User: The target is an alpha/beta fold hydrolase from Alphaproteobacteria.

Target sequence: MLPFTPIFIPGLLCTELLFAKQRNMLPDAGLVADTTRHDSIHDMASAALALCYGPLVPVGLSMGGYVALEMARLAPQRMAGMALLSTNCQPDSEASKAQRQRAITLAQHKGFQGVTRHLMPRLLSPAAIRDDALVTDVLAMAADIGRQGFVQQQTAIMGRRAQHDTLTSFTAPLLVLCGTLDILTPPALSVEMARFAAEAELCLLDGVGHLSSMEAPEAVGNALKALFERIVV

Starting binder: MLDRRYDPEIELINLSGDDDVGDQVRWLPKLGLTTKELIRVIAENFKSKALKRSLQRFIEFGPNGSDDDEDAELNALLS

In silico complex, binder last:
Amino acid sequence: MLPFTPIFIPGLLCTELLFAKQRNMLPDAGLVADTTRHDSIHDMASAALALCYGPLVPVGLSMGGYVALEMARLAPQRMAGMALLSTNCQPDSEASKAQRQRAITLAQHKGFQGVTRHLMPRLLSPAAIRDDALVTDVLAMAADIGRQGFVQQQTAIMGRRAQHDTLTSFTAPLLVLCGTLDILTPPALSVEMARFAAEAELCLLDGVGHLSSMEAPEAVGNALKALFERIVV
Amino acid sequence: MLDRRYDPEIELINLSGDDDVGDQVRWLPKLGLTTKELIRVIAENFKSKALKRSLQRFIEFGPNGSDDDEDAELNALLS
């Protein structure tokens, strides 16, 4: 039993399947946050903090990284460590907010299409796209989240705050991880986050896309094990 | 910036990828460099062509990394 609880936080249109491989590799499978019931990063973070008592380690990917950063902001005394995968600490731009609002409007009026096969090259490396089982899982996760979850998650993402101050104040062990082929949250954003935090370790995975935990499950699991070994409680 | 005895054929001290998916850069954030300086150090010292290309594009175009509105719209659907 770990002296802290890992809290896995999925990204936009992702389910707990995003972390299934890591949860099986680790000495404690931890808990998975439910990001489908709130429309703000703050409320998602508050709900995740309420899943357990005592020290915890948020492990967030993409939108889940925004939630992890907010958890660290709200309850710094509870952070035994943190893992930020395929994510960033910047707020949403006005241009991105407009595009998300358009996507919300289309989903509400024209129906929800999920993640289509056309979108796979933006999420996955070329190697990962050839894995039919992986592509099937990504499509299935988006379908499971559904229209209401999509609208709530997009609304939450638009409202997120800048979190560089959270990182400069963060003194526990931190893993920042990114694939070199991630075009949605490129590696430079992870370099920036790692620079802000004194105890950050930066892990760059060559040939890996945005869904790093699924594309490189053993490498991500090993990076999390290494993070957990740095934690002293 | 880095020690010039840093052998380019060894890639990086303890962090060059030798058998797995990529390189781990654990010590660079502790050098006191600005974000832009770190990006340049990483771009200049890692063998990954994908990483170099991504970092150079970020330097040129910034965080969005694209000059195409259709790409930005599609990316907002996913992240």

Reply: All structures and binding outcomes here are computed predictions, not measurements.

User: What do the binder mutations E9R and L15Q do?

Reply: Neither E9, in the first strand, nor loop residue L15 holds a steady contact. Predicted affinity is higher with the pair, which becomes the reference. The pose shifts: R9 and E11 form backbone hydrogen bonds with target L202, E11 also with L204, and Q15 with D206. This strand pairing probably helps, though neither mutation is isolated.

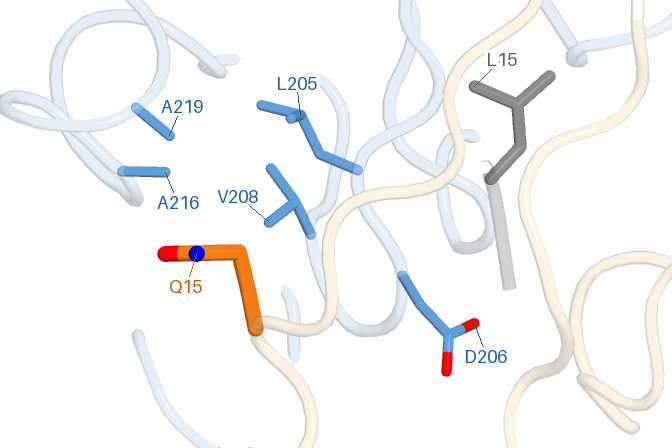
L15Q near target D206, V208 and A216, old binder overlaid on the new pose, with the old side chain gray, the new orange and target residues blue. The close-ups each come from a single predicted structure, whose polar contacts are dashed; a bond that most other predictions lack is treated as absent in the text.

User: What about E73A?

Reply: E73, in the third helix, rests against target Q99. The variant comes out far behind in the prediction. Alanine still touches Q99, but the pose shifts and the strand loses bonds to target L202, which the local contact doesn't explain.

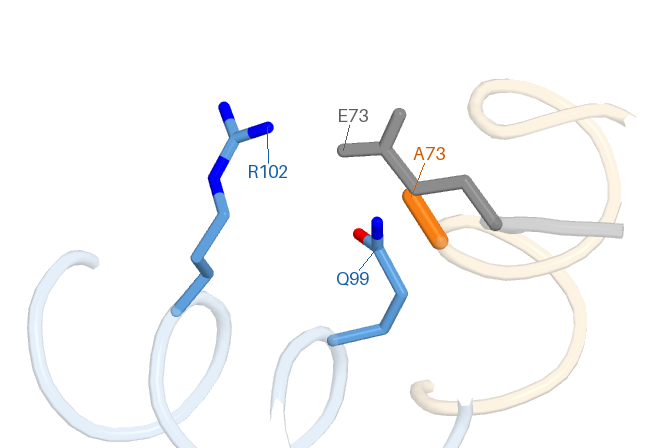
E73A beside target Q99 and R102.

User: And R9V with Q15R?

Reply: R9 pairs with target L202, while Q15 bonds to D206 and touches V208 and A216. Predicted affinity is lower. Neither replacement keeps a steady contact, suggesting that side chains influence even backbone pairing.

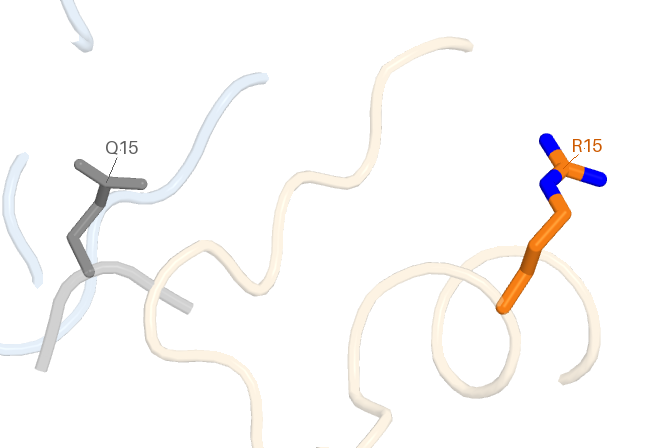
Q15R, with the old binder overlaid on the new pose.

User: How does I10Y fare?

Reply: Strand residue I10 lies against target L202. This step falls behind in the prediction. Tyrosine finds no lasting partner and neighboring backbone bonds disappear, perhaps because its ring fits poorly there.

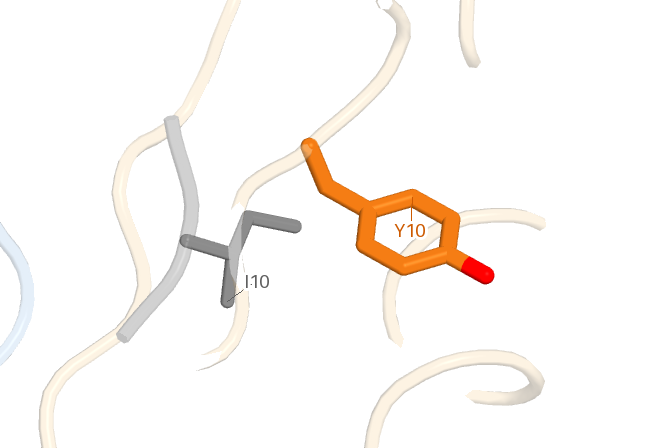
I10Y, with the old binder superimposed on the new pose.

User: What happens with S16H, T35Q and I42W?

Reply: Loop residue S16 bonds to target D206; in the first helix, T35 contacts target E192 and R195, and I42 meets V191. Predicted affinity is much lower, and no reliable pose emerges. Tryptophan may crowd V191, but any of the three could be responsible.

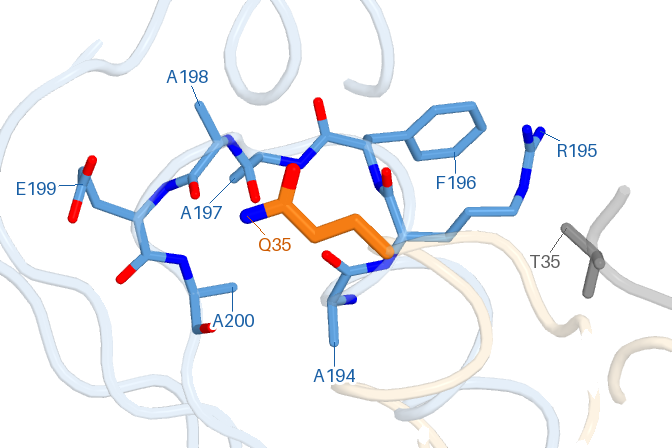
T35Q near target A194 and R195, with the variant overlaid on the earlier pose.

User: What does E11K do?

Reply: E11 pairs with the backbone of target L202 and L204. Lysine comes out ahead in the prediction and joins the reference. It keeps those bonds and adds a salt bridge to target E201, the likely source of the gain.

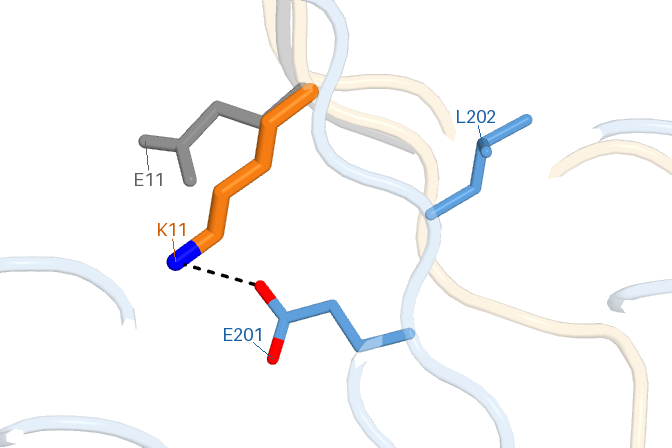
E11K beside target E201 and L202.

User: And D7Y, K11E and I42V together?

Reply: Loop residue D7 has no steady partner, K11 bridges to target E201, and I42 touches target V191. Predicted affinity is higher, so all three carry forward. Y7 stays free, V42 still meets V191, and E11 keeps its backbone bonds. Binder R4 now bridges to E201, possibly replacing the lysine, though no single mutation can be credited.

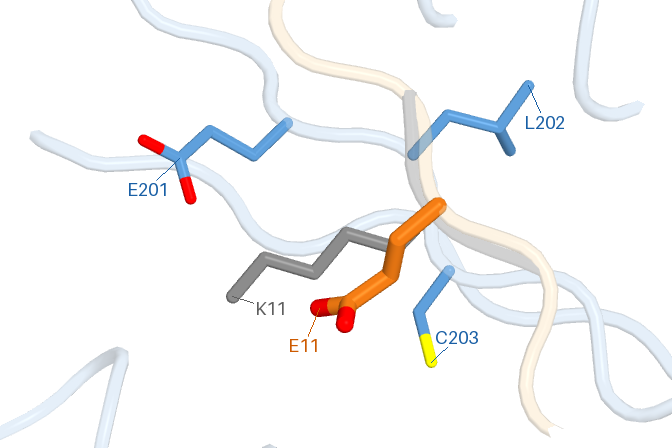
K11E beside target E201, L202 and C203.

User: What about L38I with L78Y?

Reply: L38, in the first helix, touches target V191 and R195; L78, in the third, nestles among target V115, L119, R122, L123 and L184. The prediction puts this pair far behind. I38 keeps its partners, but Y78 retains only L119 and L184, suggesting that this largely hydrophobic patch suits leucine better than a bulky, more polar ring.

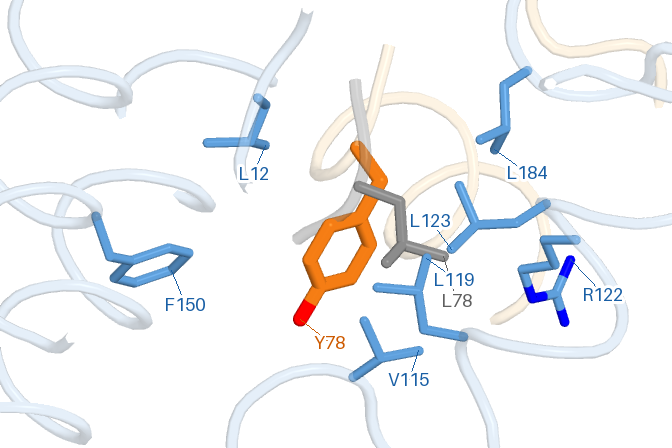
L78Y among target V115, L119, R122, L123 and L184.

User: How do R5V, Q15H and L55R fare?

Reply: Loop residue R5 touches target A198, Q15 contacts target D206, V208 and A216, and second-helix L55 covers target P187 and A188. Predicted affinity drops sharply, with no dependable pose. Placing arginine's charge on that nonpolar surface is one plausible cause.

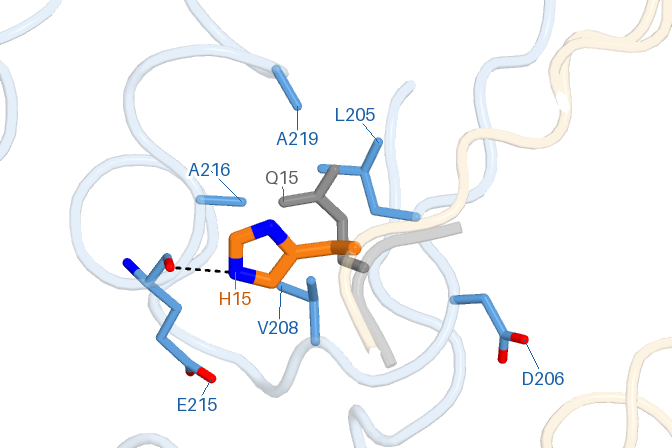
Q15H near target D206, V208 and A216.

User: And R9N, T35N and E73D?

Reply: R9 bridges to target E201 and pairs with L202, T35 contacts target E192 and R195, and E73 touches target Q99. This step lands far behind in the prediction. N35 hydrogen-bonds to both partners and D73 keeps Q99, but N9 disengages and binder R4 also loses E201. The weakened strand region may explain the drop.

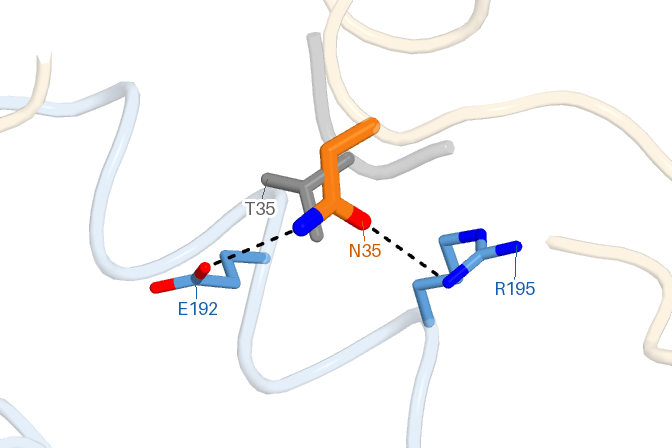
T35N beside target E192 and R195.

User: What comes of P8V, E11K and Q15A?

Reply: Loop residue P8 grazes target A200, E11 pairs with target L202 and L204, and Q15 bonds to target D206. Predicted affinity is about the same, so the reference stays. V8 and A15 make only glancing contacts, and K11 keeps the pairing without a salt bridge. Lysine may add little now that binder arginines serve target E201, and Q15 appears dispensable in this combination.

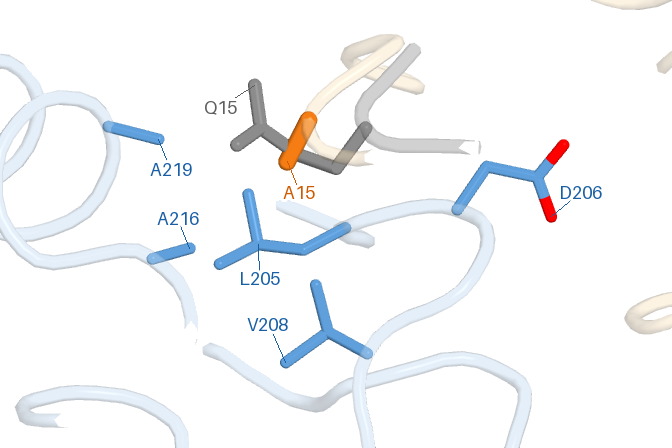
Q15A near target D206, V208 and A216.

User: What about N14L with A50M?

Reply: Strand residue N14 brushes target D206, and A50, in the second helix, skims target T180, L181 and D206. Predicted affinity is far lower, and the binder's placement becomes uncertain. Those light contacts explain little, though there may be no room for methionine.

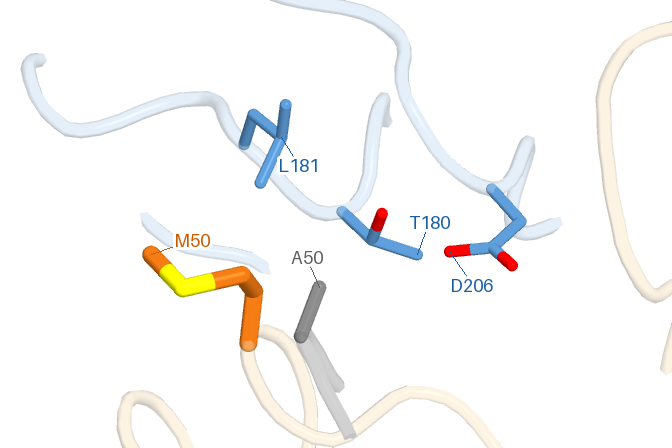
A50M near target T180, L181 and D206.

User: And L38A alone?

Reply: L38 sits against target V191 and R195. Alanine comes out far behind in the prediction. It keeps R195 but no longer reaches V191, so this position probably needs a longer hydrophobic side chain to fill the gap.

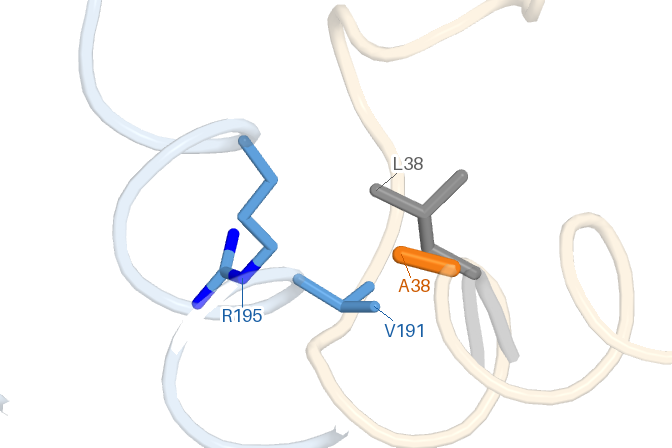
L38A beside target V191 and R195.

User: What does A76D do?

Reply: A76, in the third helix, touches target Q99, and its backbone bonds to R100 and Q154. Predicted affinity is essentially unchanged, and the reference stands. Aspartate keeps R100 and gains a hydrogen bond to target S96 while losing Q99 and Q154, apparently an even trade.

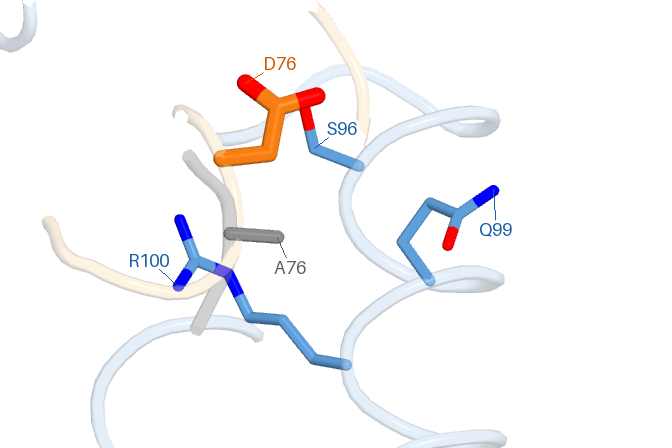
A76D beside target S96, Q99 and R100.

User: How about L51R with A76V?

Reply: L51, in the second helix, lies against target T180, P187 and L204, while A76 contacts target Q99, R100 and Q154. The pair has much lower predicted affinity and no trustworthy pose. Burying a charge at binder position 51 is a likely cause, although valine, a poor helix former, could contribute.

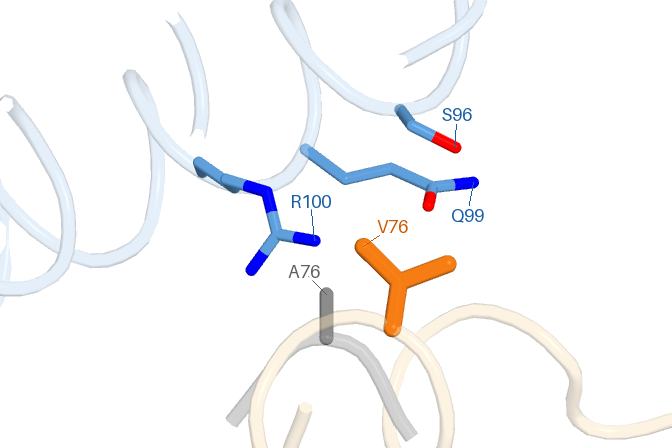
A76V beside target S96, Q99 and R100.

User: And E11P, Q15L and L38F?

Reply: E11 pairs with target L202 and L204, Q15 bonds to target D206, and L38 touches target V191 and R195. The prediction places this step far behind. F38 keeps its partners, L15 moves to target C203 and L205, and P11 loses the L204 bond. Proline lacks an amide hydrogen to donate, which plausibly disrupts the pairing.

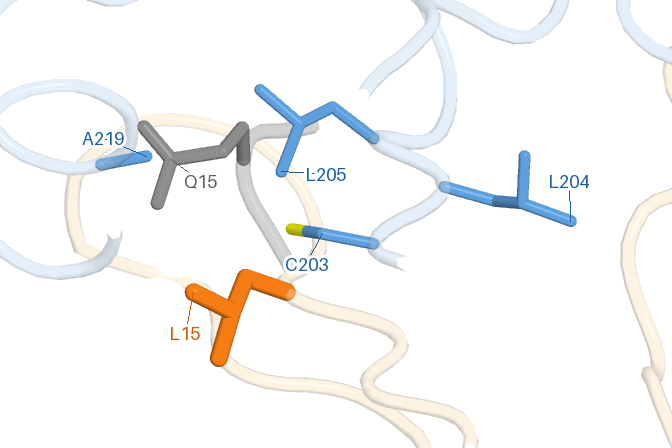
Q15L near target C203 and L205, with the old binder overlaid on the new pose.

User: What happens with R9I, I10V and L33Y?

Reply: R9 engages target E201 and L202, I10 also touches L202, and loop residue L33 bonds through its backbone to target R195. Predicted affinity is far lower, with no convincing placement. Losing arginine's salt bridge may matter, but the mutations can't be separated.

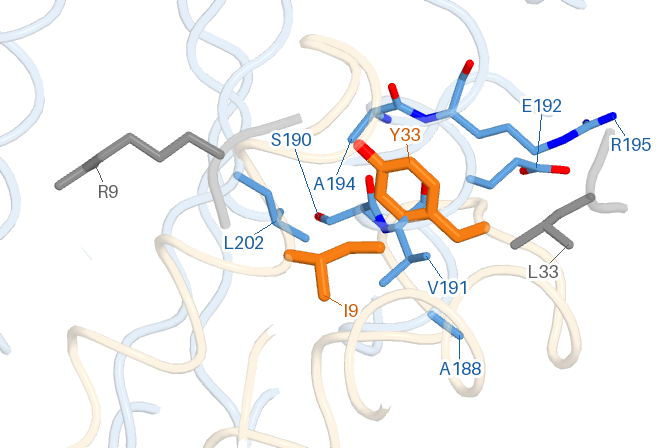
R9I and L33Y with target V191, R195 and L202, the variant overlaid on the earlier pose.

User: Which design is best overall, and what does this target want?

Reply: The best carries D7Y, E9R, L15Q and I42V, with position 11 back at glutamate. Its predicted affinity is far higher than the starting binder's, and its interface is modelled with confidence.

Final binder: MLDRRYYPRIELINQSGDDDVGDQVRWLPKLGLTTKELIRVVAENFKSKALKRSLQRFIEFGPNGSDDDEDAELNALLS

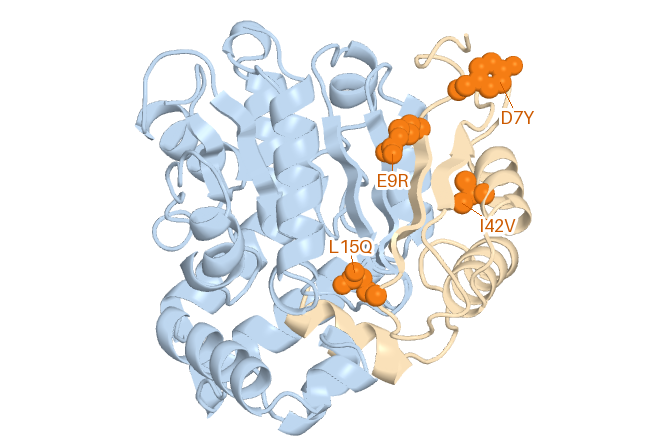
The final complex, with the target pale blue, the binder pale orange and side chains changed from the start as orange spheres.

The predictions favor a binder strand and loop, positions 9 to 16, whose backbone pairs with target L202, L204 and D206. Arginine at 9 and isoleucine at 10 suit this arrangement, as does positive charge near target E201, supplied by R4 and R9 or, earlier, K11.

They also favor aliphatic side chains on the target's nonpolar patches: binder L38 and V42 on target V191, binder L51 and L55 around target P187, and binder L78 among target V115, L119, L123 and L184. Binder E73 is worth keeping, although its role is unclear, while position 76 accepts alanine or aspartate.

They disfavor tyrosine at 10 and alanine at 38 or 73. Proline in the strand, arginine at 51 or 55, and large aromatics at 42 or 78 also look unfavorable, though that evidence comes only from combined mutations.